Scientist: The target is a tetratricopeptide repeat protein from Adineta, possibly just one domain. Its site spans several helices and a loop.

The target sequence: MGNYPKALSSHEKALEIRQQSLPPNHPNLAMSYNNIGLVYENMGNYSKARTFYEYAIQIGEQSLASNHPNLQNYRNNLEDVKNK

The starting binder, a 92-residue minibinder: SKVRRAFLSFLQALFRIFLVLQKIEDIEVKLKFFDIVYDARQEGKSAEELERELEEQLEKNRGKMSEEDYELLKKLIGRFAQAYREYQEAAQ

The two are predicted to dock like this:
């Protein structure tokens, strides 16, 4: 009878979830994508900045009120780079 | 909708990769993973091509992470490629 990875895997999965910290659709998920967009914007890569701001908006629309300040900030960031 | 749920799952899977990547100090190494995903979407690459490219980037940088993080990233890349495939299929 072998030692089965499934028992260890269950403990490892619990640790991974805690270390990953965030459930799907958590507001920090949207903020993280927005921060990636800011990095690309500071590098002058406006195409990639737009894409990651759009990701932040789509996540934020699932988890935040429609007029939430963070969601509005993500939209403003997108608008600032769309003209480039 | 089915397409929207698949897209959100794709974003969730990518974020899990990002969380492990935060431990890597070299910003250019971390951004290359996102570059690969961006390019694959722009070019319509298959999930298999995307997975191969992410695994190549992972292998090139194996020395910059613990064995545990390497194994976790490898698992997460596979799950991410599956989420990408499901999104592509839903969007057809």
């Amino acid at each position: 009878m072998g030692n089965y990875p499934k028992a260890l895997s269950s403990h490892e999965k619990a640790l991974e979830i805690r270390q990953q910290s965030l459930p799907p659709n958590h507001p920090n998920l949207a903020m993280s994508y927005n921060n990636i967009g800011l990095v690309y914007e500071n590098m002058g890569n406006y195409s990639k900045a737009r894409t990651f701001y759009e990701y932040a908006i789509q996540i934020g629309e699932q988890s935040l009120a429609s007029n939430h300040p963070n969601l509005q900030n993500y939209r403003n960031n997108l608008e600032d780079v769309k003209n480039k | 909708s089915k397409v929207r749920r698949a897209f959100l799952s794709f974003l969730q899977a990518l974020f899990r990769i990002f969380l492990v990547l935060q431990k890597i100090e070299d910003i250019e190494v971390k951004l290359k993973f996102f570059d690969i995903v961006y390019d694959a979407r722009q070019e319509g690459k298959s999930a298999e091509e995307l997975e191969r490219e992410l695994e190549e980037q992972l292998e090139k940088n194996r020395g910059k992470m613990s064995e545990e993080d390497y194994e976790l990233l490898k698992k997460l890349i596979g799950r991410f490629a599956q989420a990408y495939r499901e999104y592509q299929e839903a969007a057809q």

Colleague: All structures and effects here come from computation, not experiment. The binder's first two helices face a patch including the target's Y33, I36, Y40, K48 and Y55. Replaced residues are always the binder's, and the partners they touch are the target's.

Scientist: The opening round combines L31A, K60E and L76R. Only L31 has steady contacts, with V39, Y40 and M43. Is the interaction likely to be reinforced?

Colleague: No, likely badly undermined, with no reliable pose. Alanine may cover too little surface, though arginine at 76 could also disturb the fold.

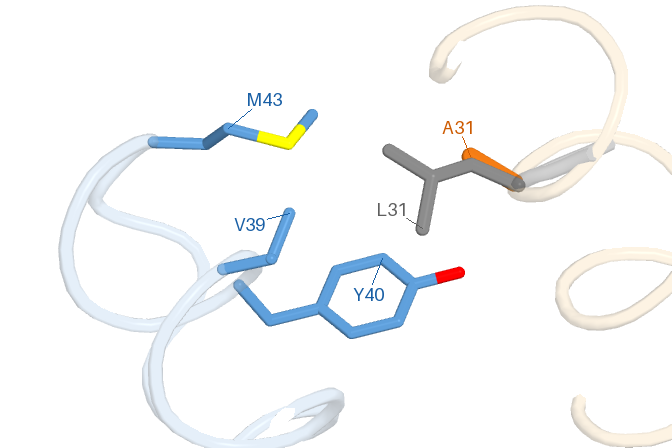
L31A beside target V39, Y40 and M43, with the old side chain gray, the new orange and target residues blue. In every panel, a dashed line is a polar contact in that particular model; the text goes by what most predictions agree on, which may be fewer bonds.

Scientist: Next come L11P and R79K. L11 rests against Y33, Y55 and I59, its backbone hydrogen-bonding to Y33; R79 has no partner. Would this variant lose grip?

Colleague: Yes, its predicted grip loosens sharply, and its placement is uncertain. Proline probably disrupts the helix while removing a well-placed hydrophobic side chain.

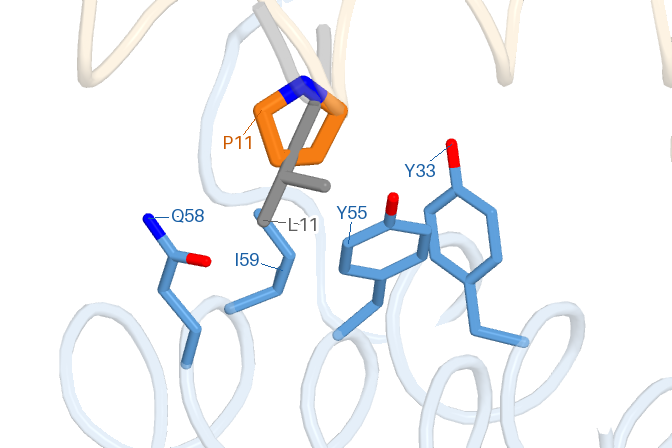
L11P with target Y33, Y55 and I59.

Scientist: L8 touches Q62, while F34 nestles among I36, Y40 and F52. True or false: with L8F and F34H, binding is less tight than the baseline's.

Colleague: True, far less tight in the prediction, with no settled pose. Polar histidine plausibly suits that greasy pocket poorly.

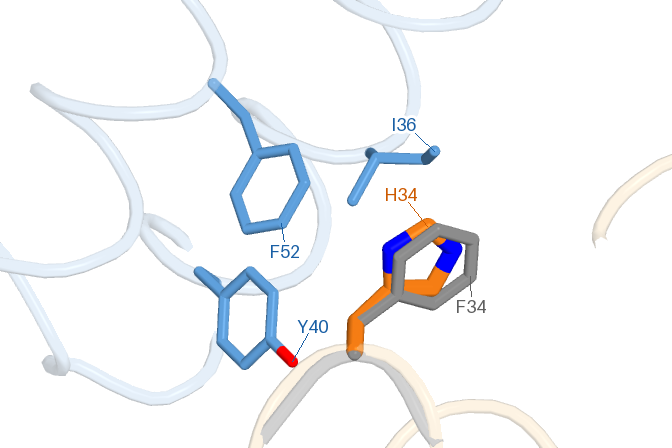
F34H overlaid on the earlier pose, with target I36, Y40 and F52.

Scientist: F10 grazes Y55, L14 leans on Y33, and V20 has no partner. Do F10Y, L14W and V20I render the binder less effective?

Colleague: Yes, predicted to be much less effective, without convincing docking. The space beside Y33 may be particular about shape.

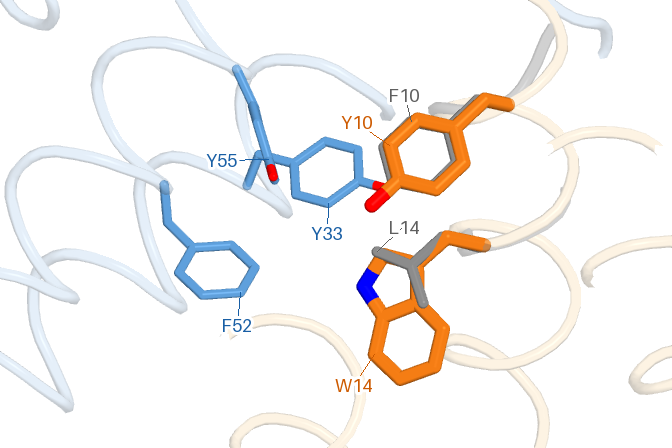
L14W and F10Y overlaid on the earlier pose, with target Y33, F52 and Y55.

Scientist: Are L11K, Q12M and F15Y likely to reinforce the interaction? L11 lies against Y33, Y55 and I59, Q12 touches P24 and hydrogen-bonds to N25, and F15 covers L22, L29, S32 and Y33.

Colleague: No, likely severely undermined, with no dependable pose. Burying lysine's charge among hydrophobic partners is one plausible cost.

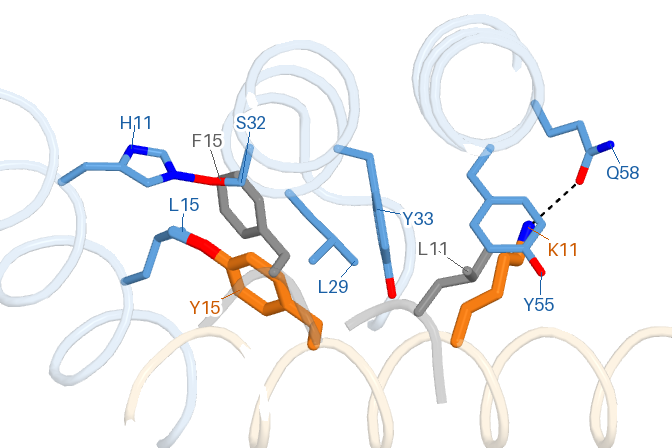
F15Y and L11K with target L29, Y33 and Y55.

Scientist: Consider L8N, L14I and D35V. The leucines touch Q62 and Y33 respectively; D35 hydrogen-bonds to Y40 and forms a salt bridge with K48. Would grip be lost?

Colleague: Yes, the modelled grip loosens greatly, and no clear arrangement emerges. Valine can make neither of aspartate's side-chain bonds, which may contribute.

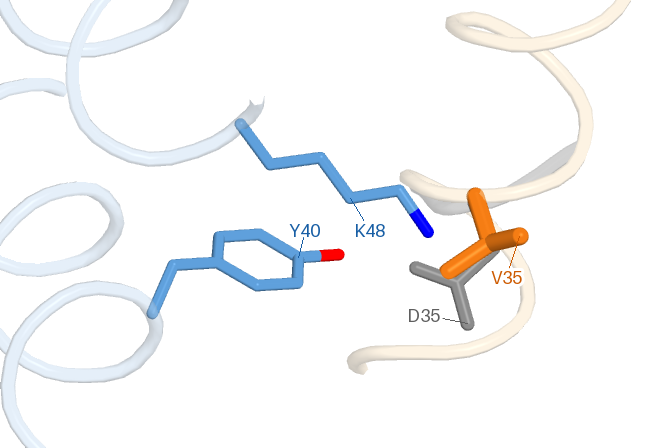
D35V overlaid on the earlier pose, with target Y40 and K48.

Scientist: Q12 meets P24 and N25, F18 meets S32 and I36, and A81 meets nothing. True or false: Q12S, F18A and A81V weaken binding.

Colleague: False; predicted binding is roughly equal, so the baseline stays. S12 keeps only P24 and A18 loses contact. The pose shifts, however, and binder R16 hydrogen-bonds to the backbone of Q19 and L22, perhaps compensating.

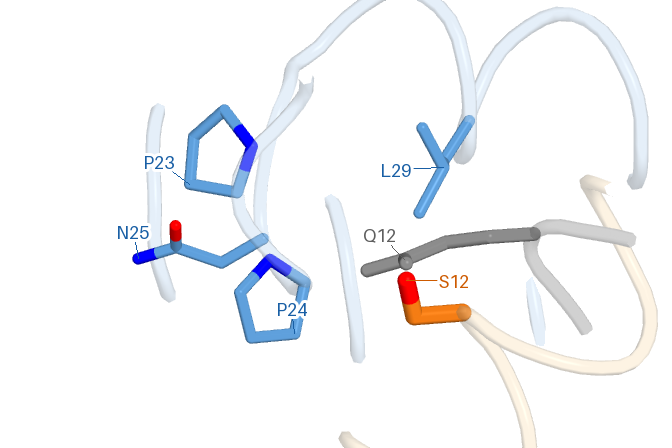
Q12S with target P24 and N25.

Scientist: Do V20S and L31F make the binder less effective? V20 has no partner, and L31 touches V39, Y40 and M43.

Colleague: No, predicted to be more effective, and both carry forward. In a shifted pose, F31 touches I36, V39 and Y40, and binder R4 reaches Q62, though Q12 loses its bond to N25. The ring may fit that hydrophobic surface well, but its effect isn't isolated.

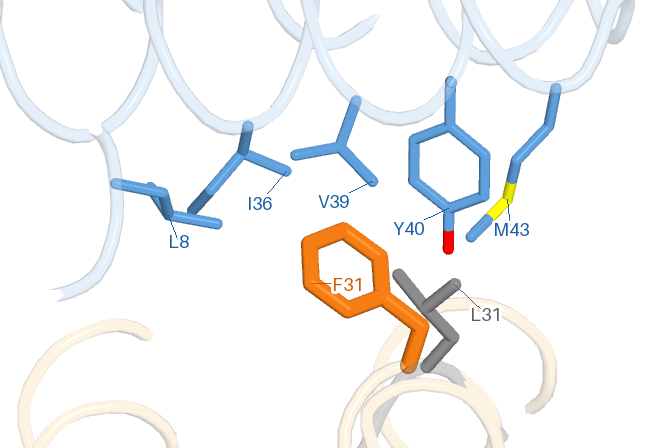
L31F with target I36, V39, Y40 and M43, the old binder overlaid on the new pose.

Scientist: Binder Q12 now touches P24 and bonds to L22's backbone, while D35 still holds Y40 and K48. Are Q12W and D35Y likely to reinforce things?

Colleague: No, likely to undermine them heavily, leaving no trustworthy pose. Again the charge pairing with K48 is removed, a likely cost.

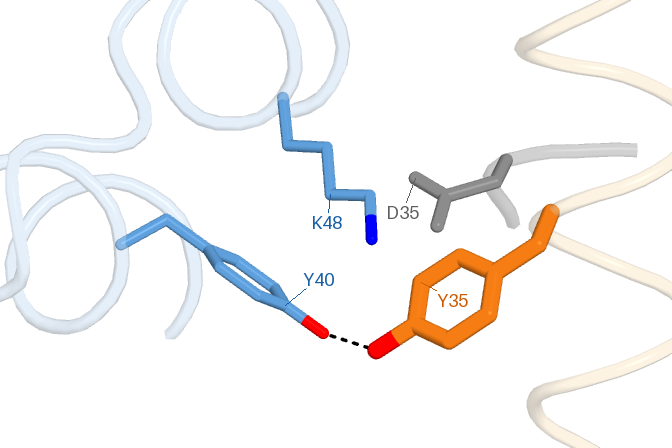
D35Y with target Y40 and K48.

Scientist: Would F7N, F15W and D39E loosen the grip? F7 touches Y55 and Q58, F15 touches L29, S32 and Y33, and D39 brushes K48.

Colleague: Yes, the predicted grip loosens. Yet N7 hydrogen-bonds to Q58, W15 adds I36, and E39 forms a salt bridge with K48. Losing position 7's packing and binder D35's backbone bond to Y40 may outweigh those gains.

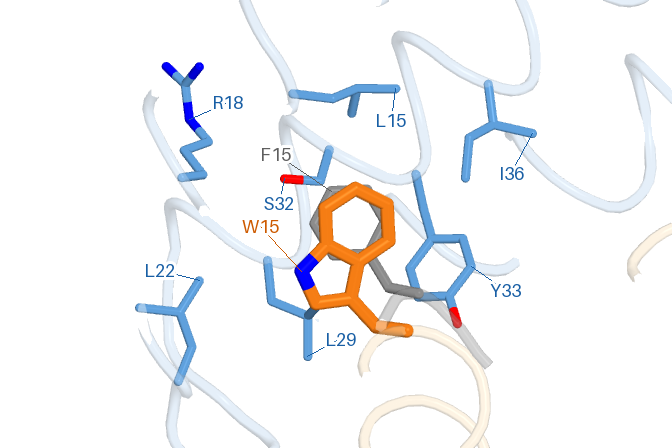
F15W with target L29, S32, Y33 and I36.

Scientist: F7 sits on Y55 and Q58, L14 on Y33, and D35 on Y40 and K48. True or false: F7H, L14M and D35K reduce binding.

Colleague: True, drastically in the prediction, with no credible pose. Lysine at 35 would probably repel K48.

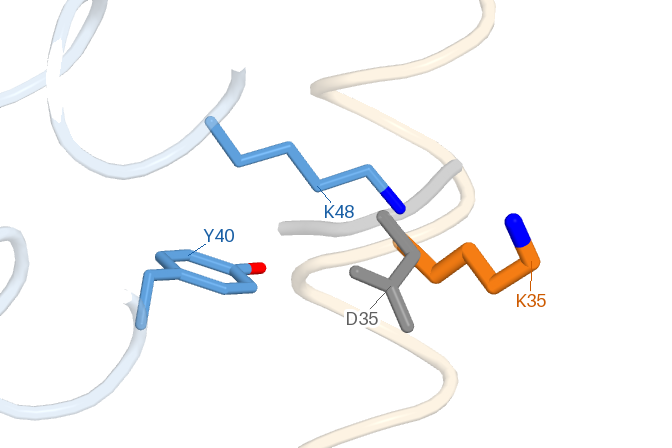
D35K overlaid on the earlier pose, with target Y40 and K48.

Scientist: Do F7T, Q12I and F18Y render it less effective? F7 touches Y55 and Q58, Q12 touches L22 and P24, and F18 touches I36.

Colleague: No, about equally effective as modelled, so the baseline stands. T7 only skims Q58, I12 keeps P24, Y18 loses contact, and binder L8 leaves Q62. Those contacts seem dispensable here.

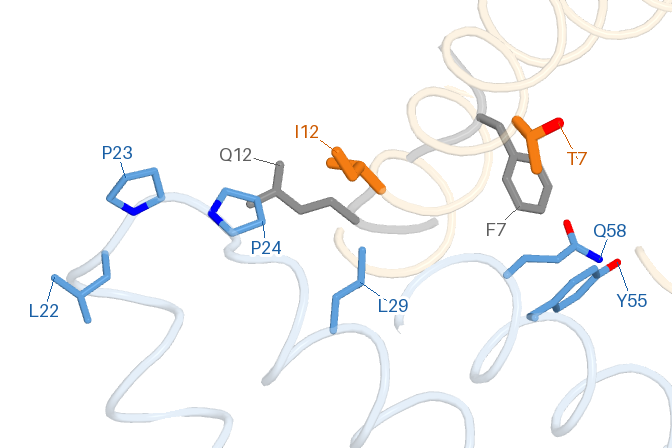
Q12I and F7T with target L22, P24, Y55 and Q58.

Scientist: Q22 grazes E12, and D35 bonds to Y40 and K48. Are Q22R and D35M likely to reinforce the interaction?

Colleague: No, likely greatly undermined, with docking unresolved. Every D35 replacement has fared badly, always alongside others, which suggests its carboxylate matters.

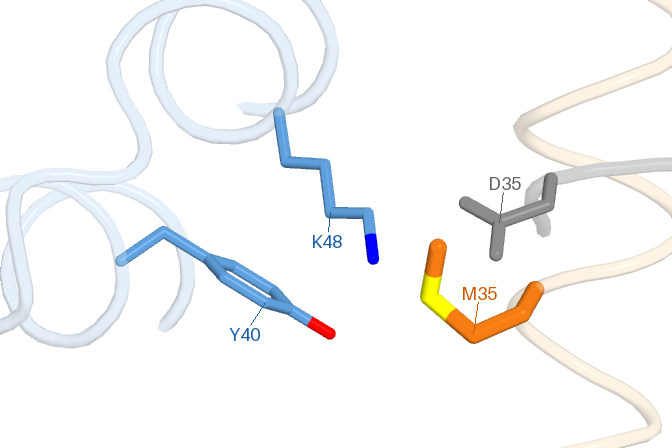
D35M with target Y40 and K48.

Scientist: Would L14D, F15V and I27L cost grip? L14 touches Y33, F15 touches L29, S32 and Y33, and I27 brushes the target's L8 and V39.

Colleague: Yes, the computed grip slackens enormously, with no firm pose. Aspartate puts charge on a hydrophobic face, and valine is a poor helix former; either could contribute.

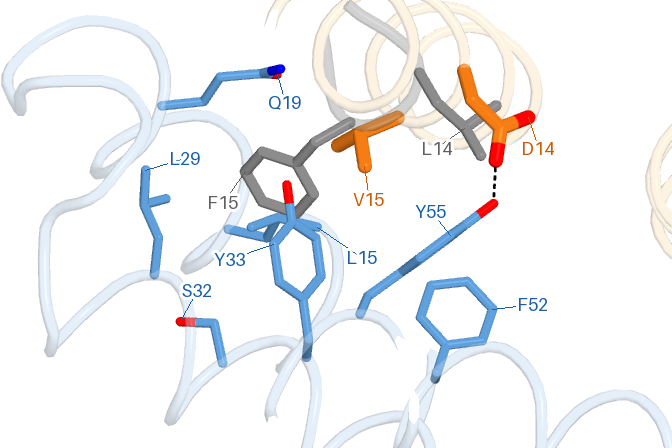
F15V and L14D with target L29, Y33 and Y55.

Scientist: Q12 contacts L22 and P24, F15 contacts L29, S32 and Y33, and F18 contacts I36. True or false: Q12S, F15A and F18W bind less tightly.

Colleague: False; the variant is predicted to bind more tightly and becomes the baseline. S12 keeps P24, A15 keeps L29 and Y33, and W18 spans S32 and I36. The pose shifts, and binder R16 bonds to L22's backbone, while R4 leaves Q62 and L8 leaves I59. Shrinking 15 may make room for tryptophan one helical turn away.

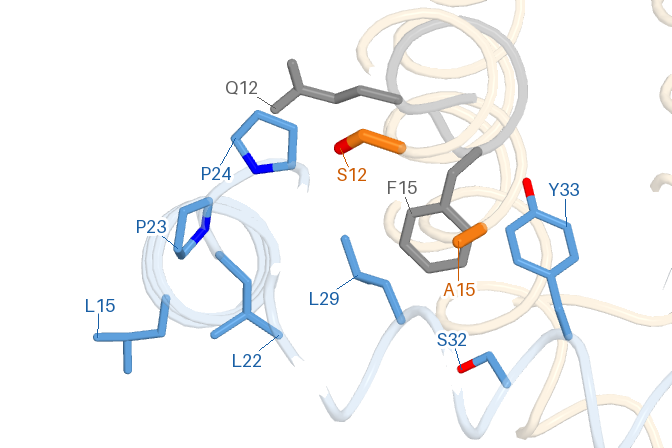
F15A and Q12S with target P24, L29 and Y33.

Scientist: Do S20G, F31T and K75V make it less effective? S20 skims Q20, F31 covers I36, V39, Y40 and M43, and K75 has no partner.

Colleague: No, predicted to be more effective, and all three are kept. T31 retains only Y40, including its backbone hydrogen bond, and binder F7 leaves Y55. But binder R16 gains L29 and L76 gains Q20, perhaps because glycine allows a closer approach. Bulk at 31 appears optional.

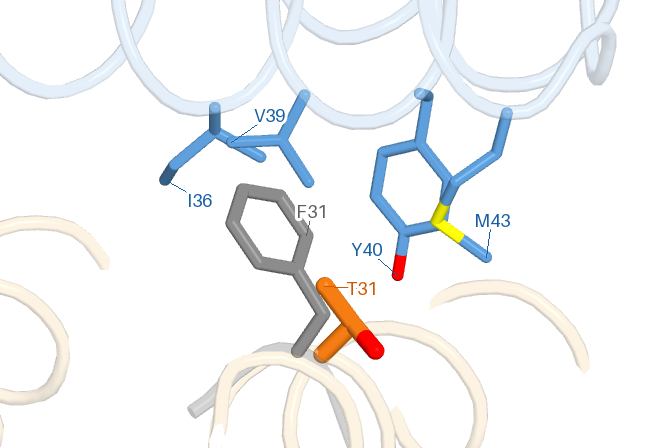
F31T with target I36, V39, Y40 and M43.

Scientist: L14 touches Y33, A15 touches L29 and Y33, and R16 lies on L29 while bonding to the backbone of Q19, Q20 and L22. Are L14M, A15L and R16N likely to reinforce binding?

Colleague: No, likely strongly undermined. M14 adds Y55 and L15 adds S32, but N16 merely brushes S21 as the pose shifts. Asparagine is probably too short to replace arginine's bonds.

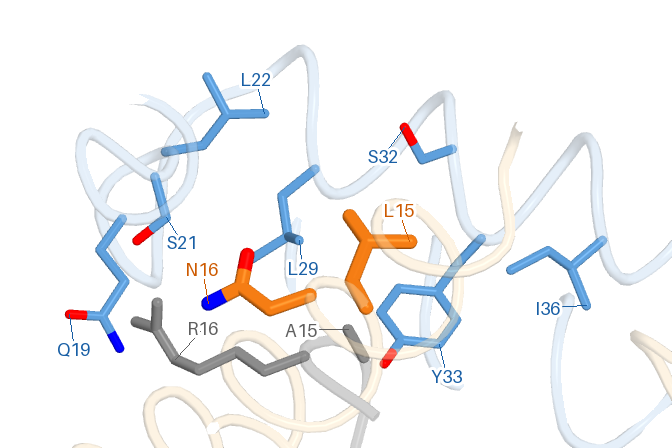
R16N and A15L with target Q19, S21, L22 and L29.

Scientist: Would R16W, Y38F and R41Y loosen the grip? R16 holds those backbone groups, Y38 touches K48 and T51, and R41 hydrogen-bonds to Y55.

Colleague: Yes, the predicted grip loosens considerably. In a shifted pose, W16 rests on L22 and L29, F38 keeps both partners, and Y41 just grazes Y55. Aromatic packing apparently cannot replace the arginines' hydrogen bonds.

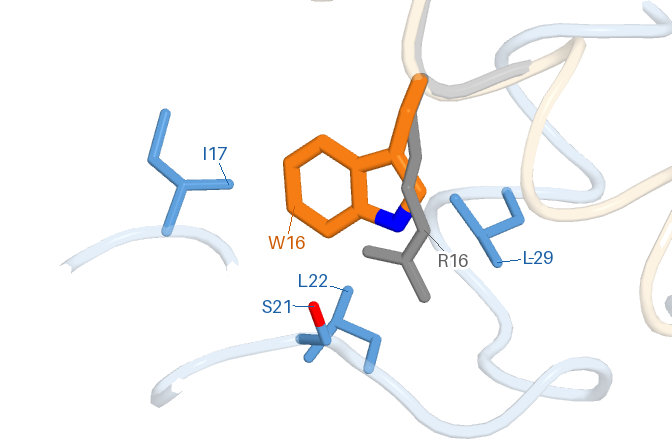
R16W with target L22 and L29, the old binder overlaid on the new pose.

Scientist: Which design comes out best?

Colleague: The baseline carrying Q12S, F15A, F18W, V20G, L31T and K75V. Its predicted binding far exceeds the starting design's, and its modelled interface is confident.

Its sequence: SKVRRAFLSFLSALARIWLGLQKIEDIEVKTKFFDIVYDARQEGKSAEELERELEEQLEKNRGKMSEEDYELLKVLIGRFAQAYREYQEAAQ

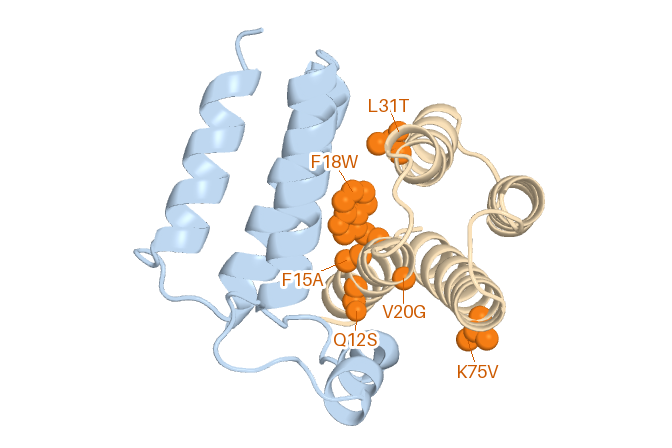
The final complex, with target pale blue, binder pale orange and side chains that differ from the start as orange spheres.

Scientist: What does this target want from a binder?

Colleague: Replacements came in groups, so individual roles are inferred. The predictions favor leucines at binder positions 11 and 14 against target Y33, and phenylalanine at 34 among I36, Y40 and F52. They favor aspartate at 35 for Y40 and K48, and arginine at 16 for the backbone around Q19 to L22. Small A15 works alongside large W18, and arginine at 41 supplies a bond to Y55. Positions 12 and 31 accept varied side chains. Avoid proline or charge on the hydrophobic face, losing the acid at 35, and trading arginine's hydrogen bonds for extra packing.